Designing a minibinder for cfp10A

An exposed isoleucine stands out at the binding site on the 9.5 kDa culture filtrate antigen cfp10A, where two helices of the starting minibinder close around it.

Target sequence: MSVTVSIPTIMRGLTGGEKRVQAEGATLSALIENLDANHPGLAERLLKDGKLNRFVNIYVDDEDVRFAGGLAAEVPEGASVTILPAVAGGAPDLR

Starting binder: SDDELARIYSLMDETLLMMEAIALRFGVPESEIERVVKYALALTDPGAHEFLVSQFRRIFEASQRGDTAGVKRALREAIRNIAERVRAQ

Backbone model:
Amino acid sequence: MSVTVSIPTIMRGLTGGEKRVQAEGATLSALIENLDANHPGLAERLLKDGKLNRFVNIYVDDEDVRFAGGLAAEVPEGASVTILPAVAGGAPDLR
Amino acid sequence: SDDELARIYSLMDETLLMMEAIALRFGVPESEIERVVKYALALTDPGAHEFLVSQFRRIFEASQRGDTAGVKRALREAIRNIAERVRAQ
């Protein structure tokens, strides 16, 4: 179940500078585990308190996983997975 | 401490993620985004997060106005200011 995963700029230090990496997993949760096994630190960036990071959007092909089962979302063979930064729900902390 | 450093690093990640999201939305070239991320990640002092928030606020305010040129200008100013702070470390 090899899929191509596109990595946002801020996380590329964890992938050795690679914008796209290969990963395996039939669900998003399995894919993230595989990503972290091959690129330690990625799960910590993608998950906060066991949930998808609110500042990150993940798409399987063109569908936002939050509307397709979240961490349980299916990842078809040969899918393109896109990880993008997001402005989640408001302004940055301006303190 | 190691726990305090990890918390500070996590807060910087959130700020940089939001900045990258705005930059992408306003058509900032990927090379400029890479430059600001490179310099921001080189900051190592305890005040780095507050400083980055101050730079991001200017970018965010321009984005609220829909001011594409203002976003690009604020981002270039942030790169300069961050680079100066890194050099002063």

That isoleucine is the target's I10. Binder helix 1 runs across it and the target's F55 and P85, helix 2 meets target T9 and R12, and helix 3 lies against the target loop carrying P92 and L94. All interfaces and binding changes here come from computation, with nothing measured. Each candidate mutates the parent, meaning the best binder so far.

1. What follows from E to W at position 34 and R to D at position 57? The pair is predicted to weaken binding greatly. In the parent, E34 forms a salt bridge with target R12, and R57 rests on target L94. The candidate cannot be placed reliably, so its contacts offer no explanation.

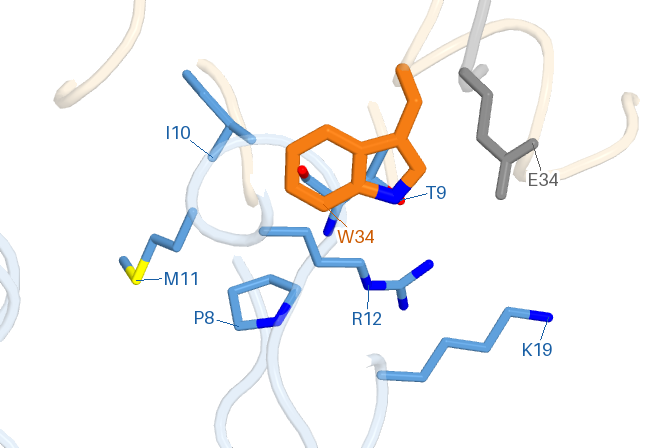
E to W at position 34, overlaid on the parent's pose near target T9 and R12, with the old side chain gray, the new one orange and target residues blue. Throughout, dashed lines are the polar contacts of just the one model drawn; some don't hold up in repeat predictions, and the text doesn't count them.

2. How about S to K at position 10 with M to G at position 18? Predicted binding weakens sharply. The parent's S10 hydrogen-bonds to target K48, while M18 lies against target F55 and P92. The new pose is uncertain, but lysine may repel K48, and glycine gives up a side chain and tends to loosen helices.

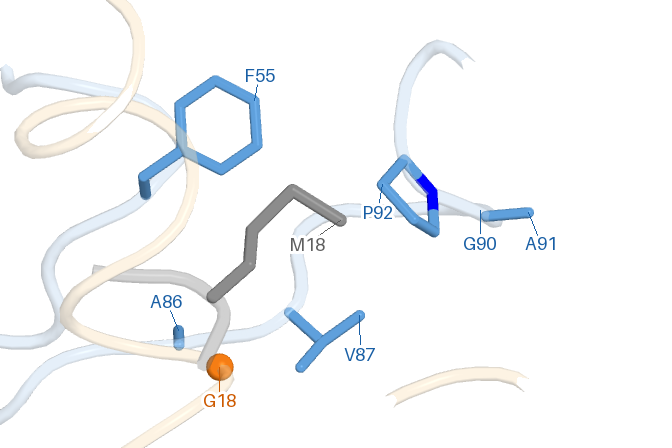
M to G at position 18, overlaid on the parent's pose near target F55 and P92.

3. What do E to L at position 14 and I to A at position 33 do? They are predicted to weaken binding. The original side chains touch target F55 and T9, respectively. Alanine might cover T9 less well, though no dependable pose supports that inference.

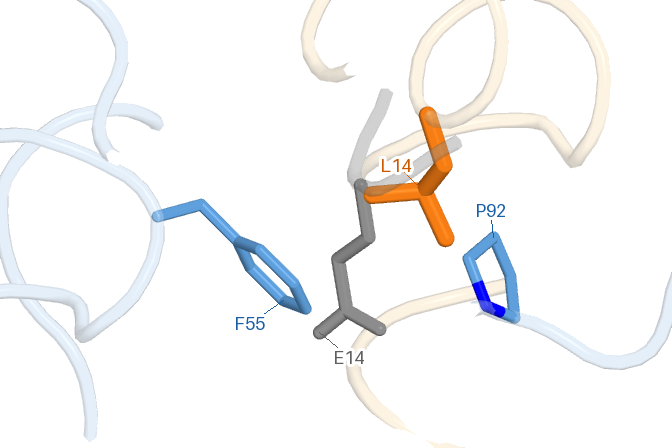
E to L at position 14, beside target F55 and P92.

4. What comes of Y to Q at position 9 and D to E at position 13? This candidate is predicted to strengthen binding greatly and becomes the parent. Position 9 loses its contact with target R45, while E13 keeps the salt bridge to R45 and the contact with target I10. Glutamate's extra reach may suit that bridge, but neither mutation is tested alone.

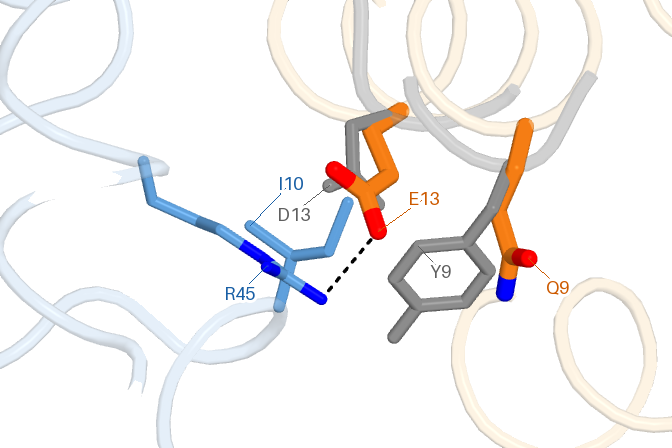
Y to Q at position 9 and D to E at position 13, near target I10 and R45.

5. How does F to Y at position 60 fare with R to A at position 87? Predicted binding is about unchanged, and the parent stays. The ring at 60 trades a faint contact with target V87 for packing against L94. Binder position 87 has no lasting contact either way.

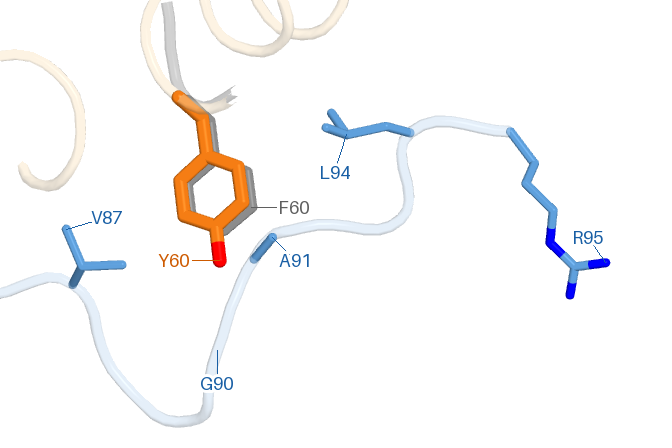
F to Y at position 60, near target V87 and L94.

6. What about E to D at position 34, L to Y at position 41 and H to N at position 49? Together they are predicted to weaken binding greatly. The shorter D34 loses the bridge to target R12, and N49 no longer grazes target L94. Packing against target V87 and P92 also disappears. These losses may outweigh gains such as Y41's hydrogen bond to target R45.

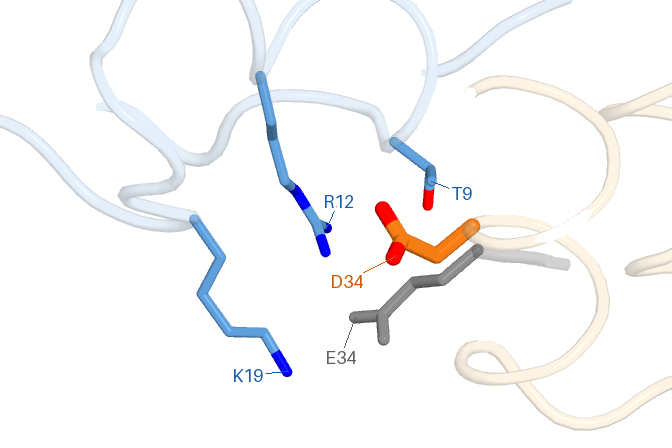
E to D at position 34, near target T9, R12 and K19.

7. What happens with S to E at position 10 and L to K at position 11? Binding is predicted to strengthen, and both mutations carry forward. Binder E10 forms a salt bridge with target K48, which serine only brushes, and K11 comes just within reach of target D93. Matching opposite charges plausibly helps.

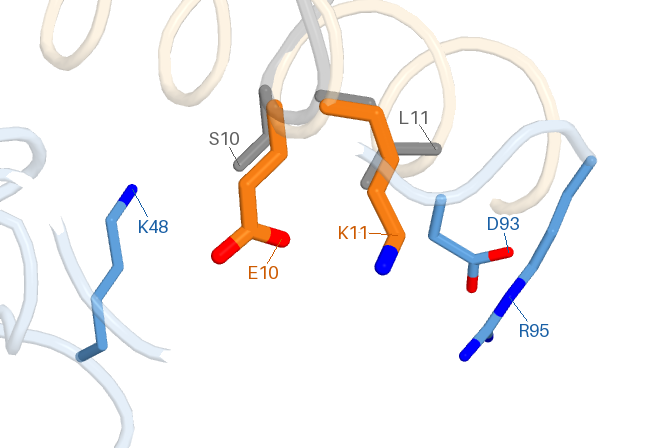
S to E at position 10 and L to K at position 11, near target K48, D93 and R95.

8. How do V to F at position 36, H to Y at position 49 and R to H at position 85 fare? They are predicted to strengthen binding, giving a new parent. Where histidine skims target D93, Y49 hydrogen-bonds to its backbone and leans on L94. Only this mutation touches the target, though the others could act through the fold. Elsewhere, binder K11 bonds to the backbone of target R95, target K48 switches from binder E10 to E13, and E34 loses its bridge to target R12.

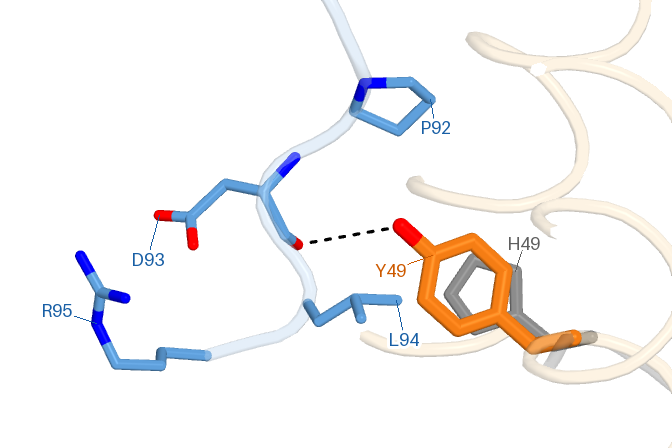
H to Y at position 49, beside target D93 and L94.

9. What results from E to Y at position 13 and L to F at position 75? Predicted binding strengthens, and the candidate becomes the parent. Position 13 exchanges salt bridges with target R45 and K48 for packing against I10 and R45, while F75 stays off the interface. A broad ring may suit the nonpolar surface offered by isoleucine and arginine's long stem.

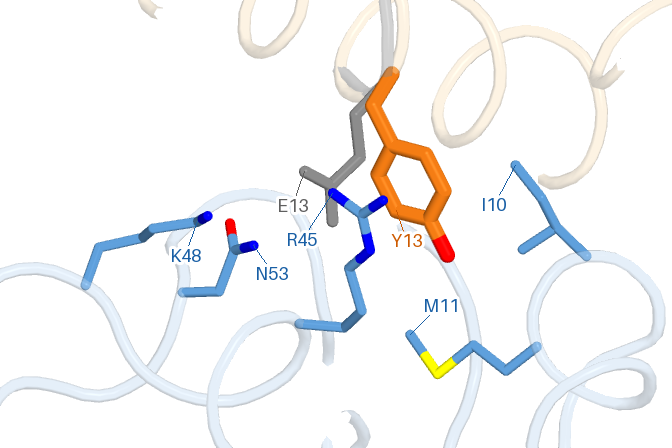
E to Y at position 13, near target I10, R45 and K48.

10. What about E to Q at position 20, V to F at position 53 and F to Y at position 56? The set is predicted to weaken binding. The parent's E20 hydrogen-bonds to target T9 and the backbone of T9 and I10, whereas Q20 keeps only the I10 bond. Positions 53 and 56 both slip off target P92. Either loss could matter.

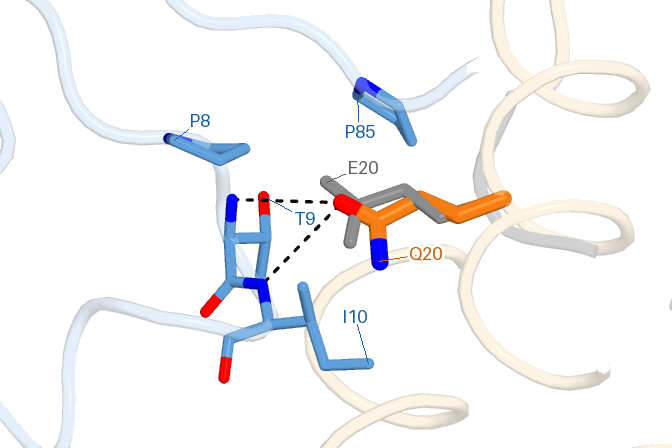
E to Q at position 20, near target T9, I10 and P85.

11. What do I to T at position 33 and E to I at position 34 bring? Predicted binding weakens. Both new residues lie against target T9, so the contacts explain little. Threonine's smaller nonpolar surface may contribute, as may binder L41 leaving target I10.

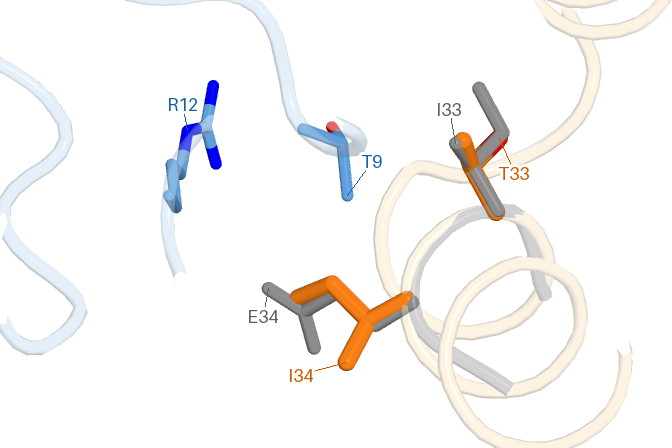
I to T at position 33 and E to I at position 34, near target T9 and R12.

12. How does R to D at position 7 combine with Y to V at position 13? The combination is predicted to weaken binding. Position 7 has no stable target contact before or after. V13 still meets target R45 but misses I10, suggesting that valine is too short to span both.

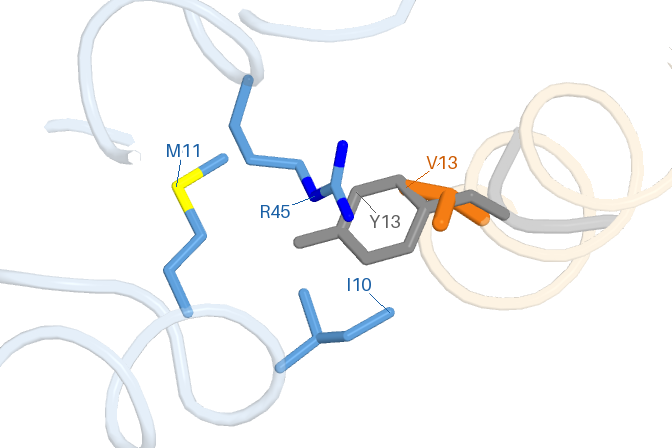
Y to V at position 13, near target I10 and R45.

13. What follows from V to Y at position 53 and F to I at position 56? Binding is predicted to weaken greatly. Y53 adds a hydrogen bond to the backbone of target P92 and a contact with D93, yet I56 scarcely reaches the proline that F56 covers. Losing that ring, along with contacts to target V87 and I10 elsewhere, may cost more than the additions return.

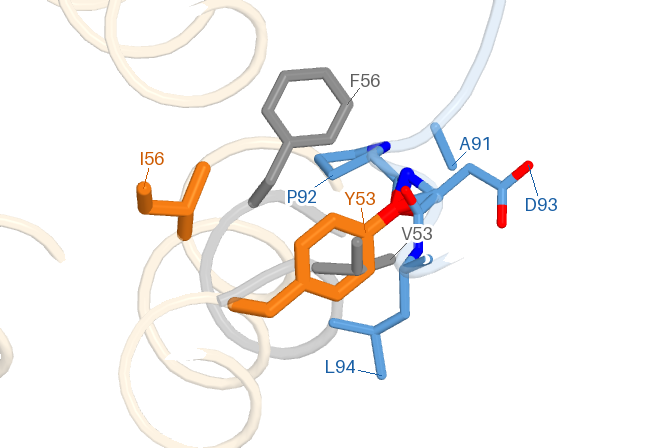
V to Y at position 53 and F to I at position 56, near target P92, D93 and L94.

14. What happens with Y to M at position 13 and L to E at position 17? Predicted binding weakens sharply. M13 keeps tyrosine's partners, while E17 gains a salt bridge to target R45 but loses V56 and P85. The bridge probably cannot repay the cost of putting a charge in this hydrophobic patch.

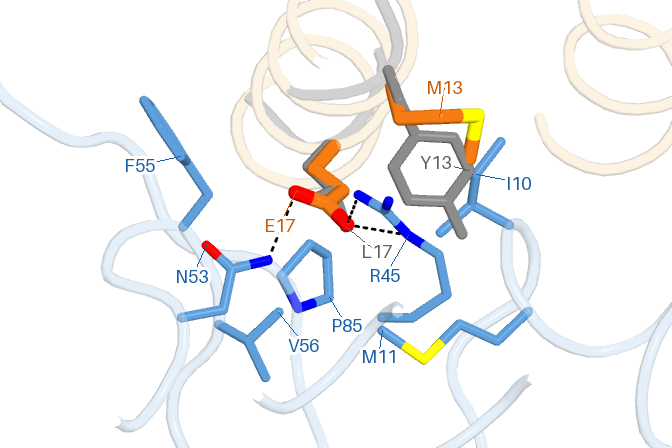
Y to M at position 13 and L to E at position 17, near target R45, F55, V56 and P85.

15. How about Y to H at position 13, L to F at position 17 and Y to W at position 49? These are predicted to weaken binding greatly. H13 hydrogen-bonds to target R45 but leaves I10, and W49 loses the backbone bond to target D93. F17 adds target I10, M11 and R45 to leucine's partners, which could reflect crowding rather than a better fit.

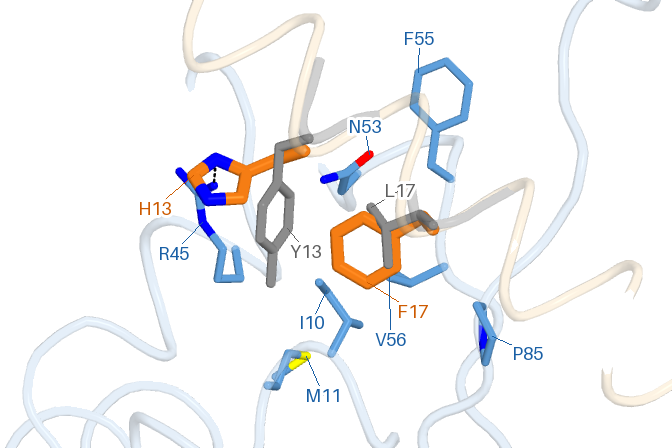
Y to H at position 13 and L to F at position 17, near target I10, R45 and F55.

16. What comes of L to V at position 17 and F to W at position 56? Predicted binding holds about level, so the parent remains. V17 keeps target F55 and P85 while trading V56 for I10, and W56 still covers target P92. Preserving each side chain's character may explain the tolerance.

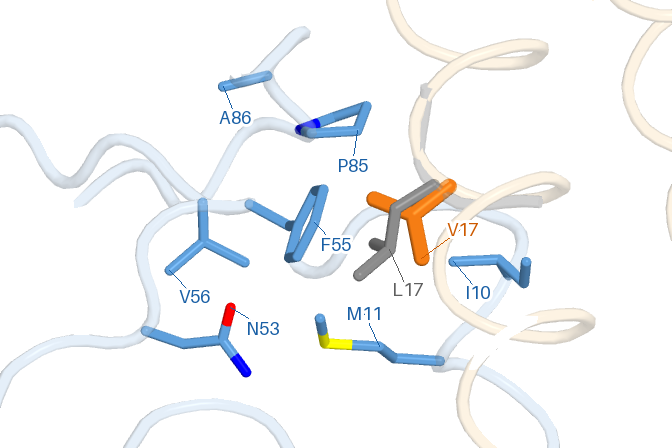
L to V at position 17, near target I10, F55, V56 and P85.

17. What do E to W at position 50 and V to I at position 53 do? They leave predicted binding much the same and are not kept. W50 finds no steady partner where glutamate only grazes target L94. I53 loses target P92 but retains L94, apparently at little net cost.

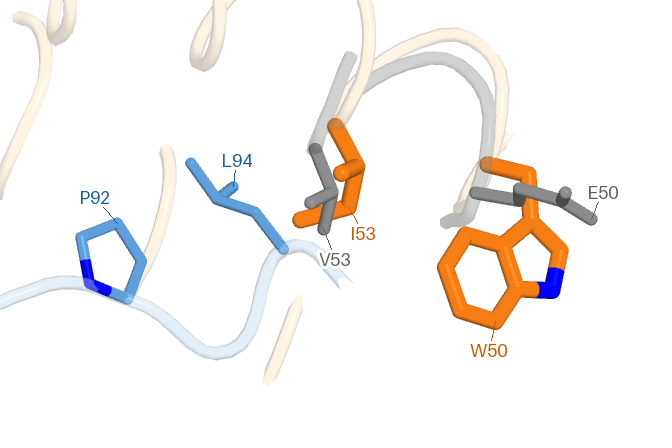
E to W at position 50 and V to I at position 53, near target P92 and L94.

18. How does I to L at position 22 fare with E to R at position 34? Little change in binding is predicted, and the parent stays. L22 preserves the contact with target V87. The charge reversal may be tolerated because this parent's E34 already lacks its bridge to target R12.

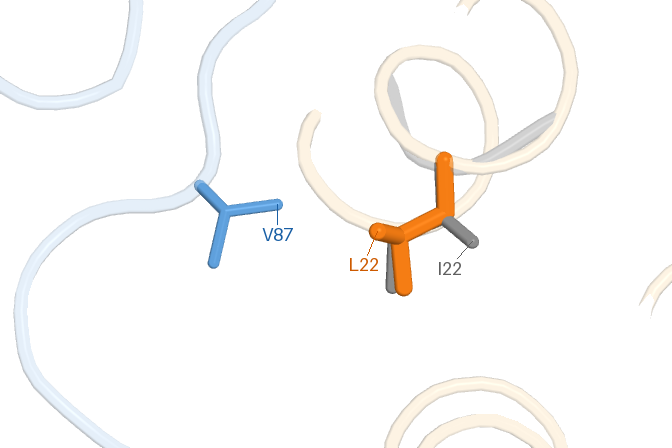
I to L at position 22, beside target V87.

19. What results from E to I at position 14 and E to P at position 30? The pair is predicted to weaken binding. I14 still touches target F55, but P30 gives up salt bridges to target R12 and K19 and might disturb helix 2. Binder L17 and V53 also lose contact with target F55 and P92, respectively.

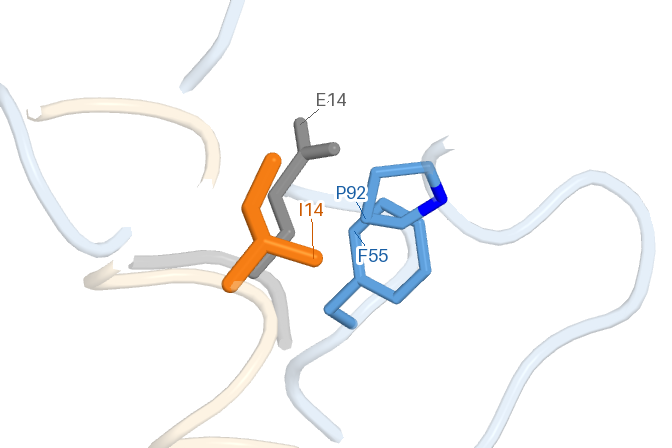
E to I at position 14, near target F55 and P92.

The best design is candidate 9, predicted to bind far more strongly than the start. It carries Q9, E10, K11, Y13, F36, Y49, F75 and H85.

Final binder: SDDELARIQEKMYETLLMMEAIALRFGVPESEIERFVKYALALTDPGAYEFLVSQFRRIFEASQRGDTAGVKRAFREAIRNIAEHVRAQ

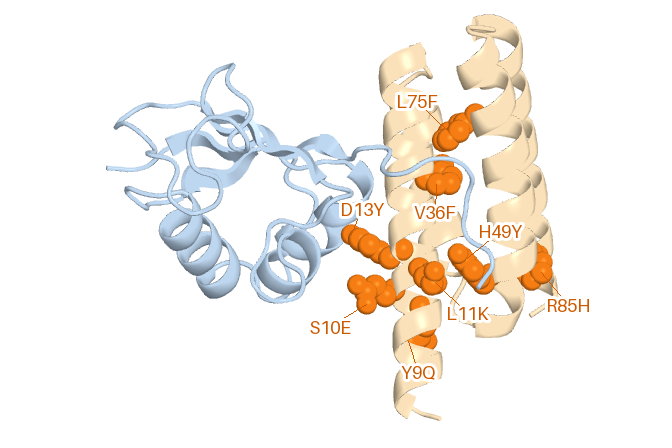
The final complex, with the target pale blue, the binder pale orange and side chains that differ from the start as orange spheres.

The predictions favor a hydrophobic center on binder helix 1. Position 13 suits a side chain such as tyrosine that spans target I10 and R45, and position 17 an aliphatic one against target F55 and P85. Isoleucine or leucine at 22 covers target V87. On helix 3, the favored combination is tyrosine at 49 for the backbone of target D93, a compact hydrophobic residue at 53 for L94, and an aromatic ring at 56 over P92.

Around that center, the favored design keeps E20 hydrogen-bonded to target T9 and I10, with I33 against T9. It also matches charges: binder E10 with target K48, K11 with target D93, and E30 with target R12 and K19. The predictions argue against charge at 17, glycine at 18, proline at 30, and bulk that adds contacts while displacing existing ones. Because the mutations come in groups, each of these preferences remains an inference.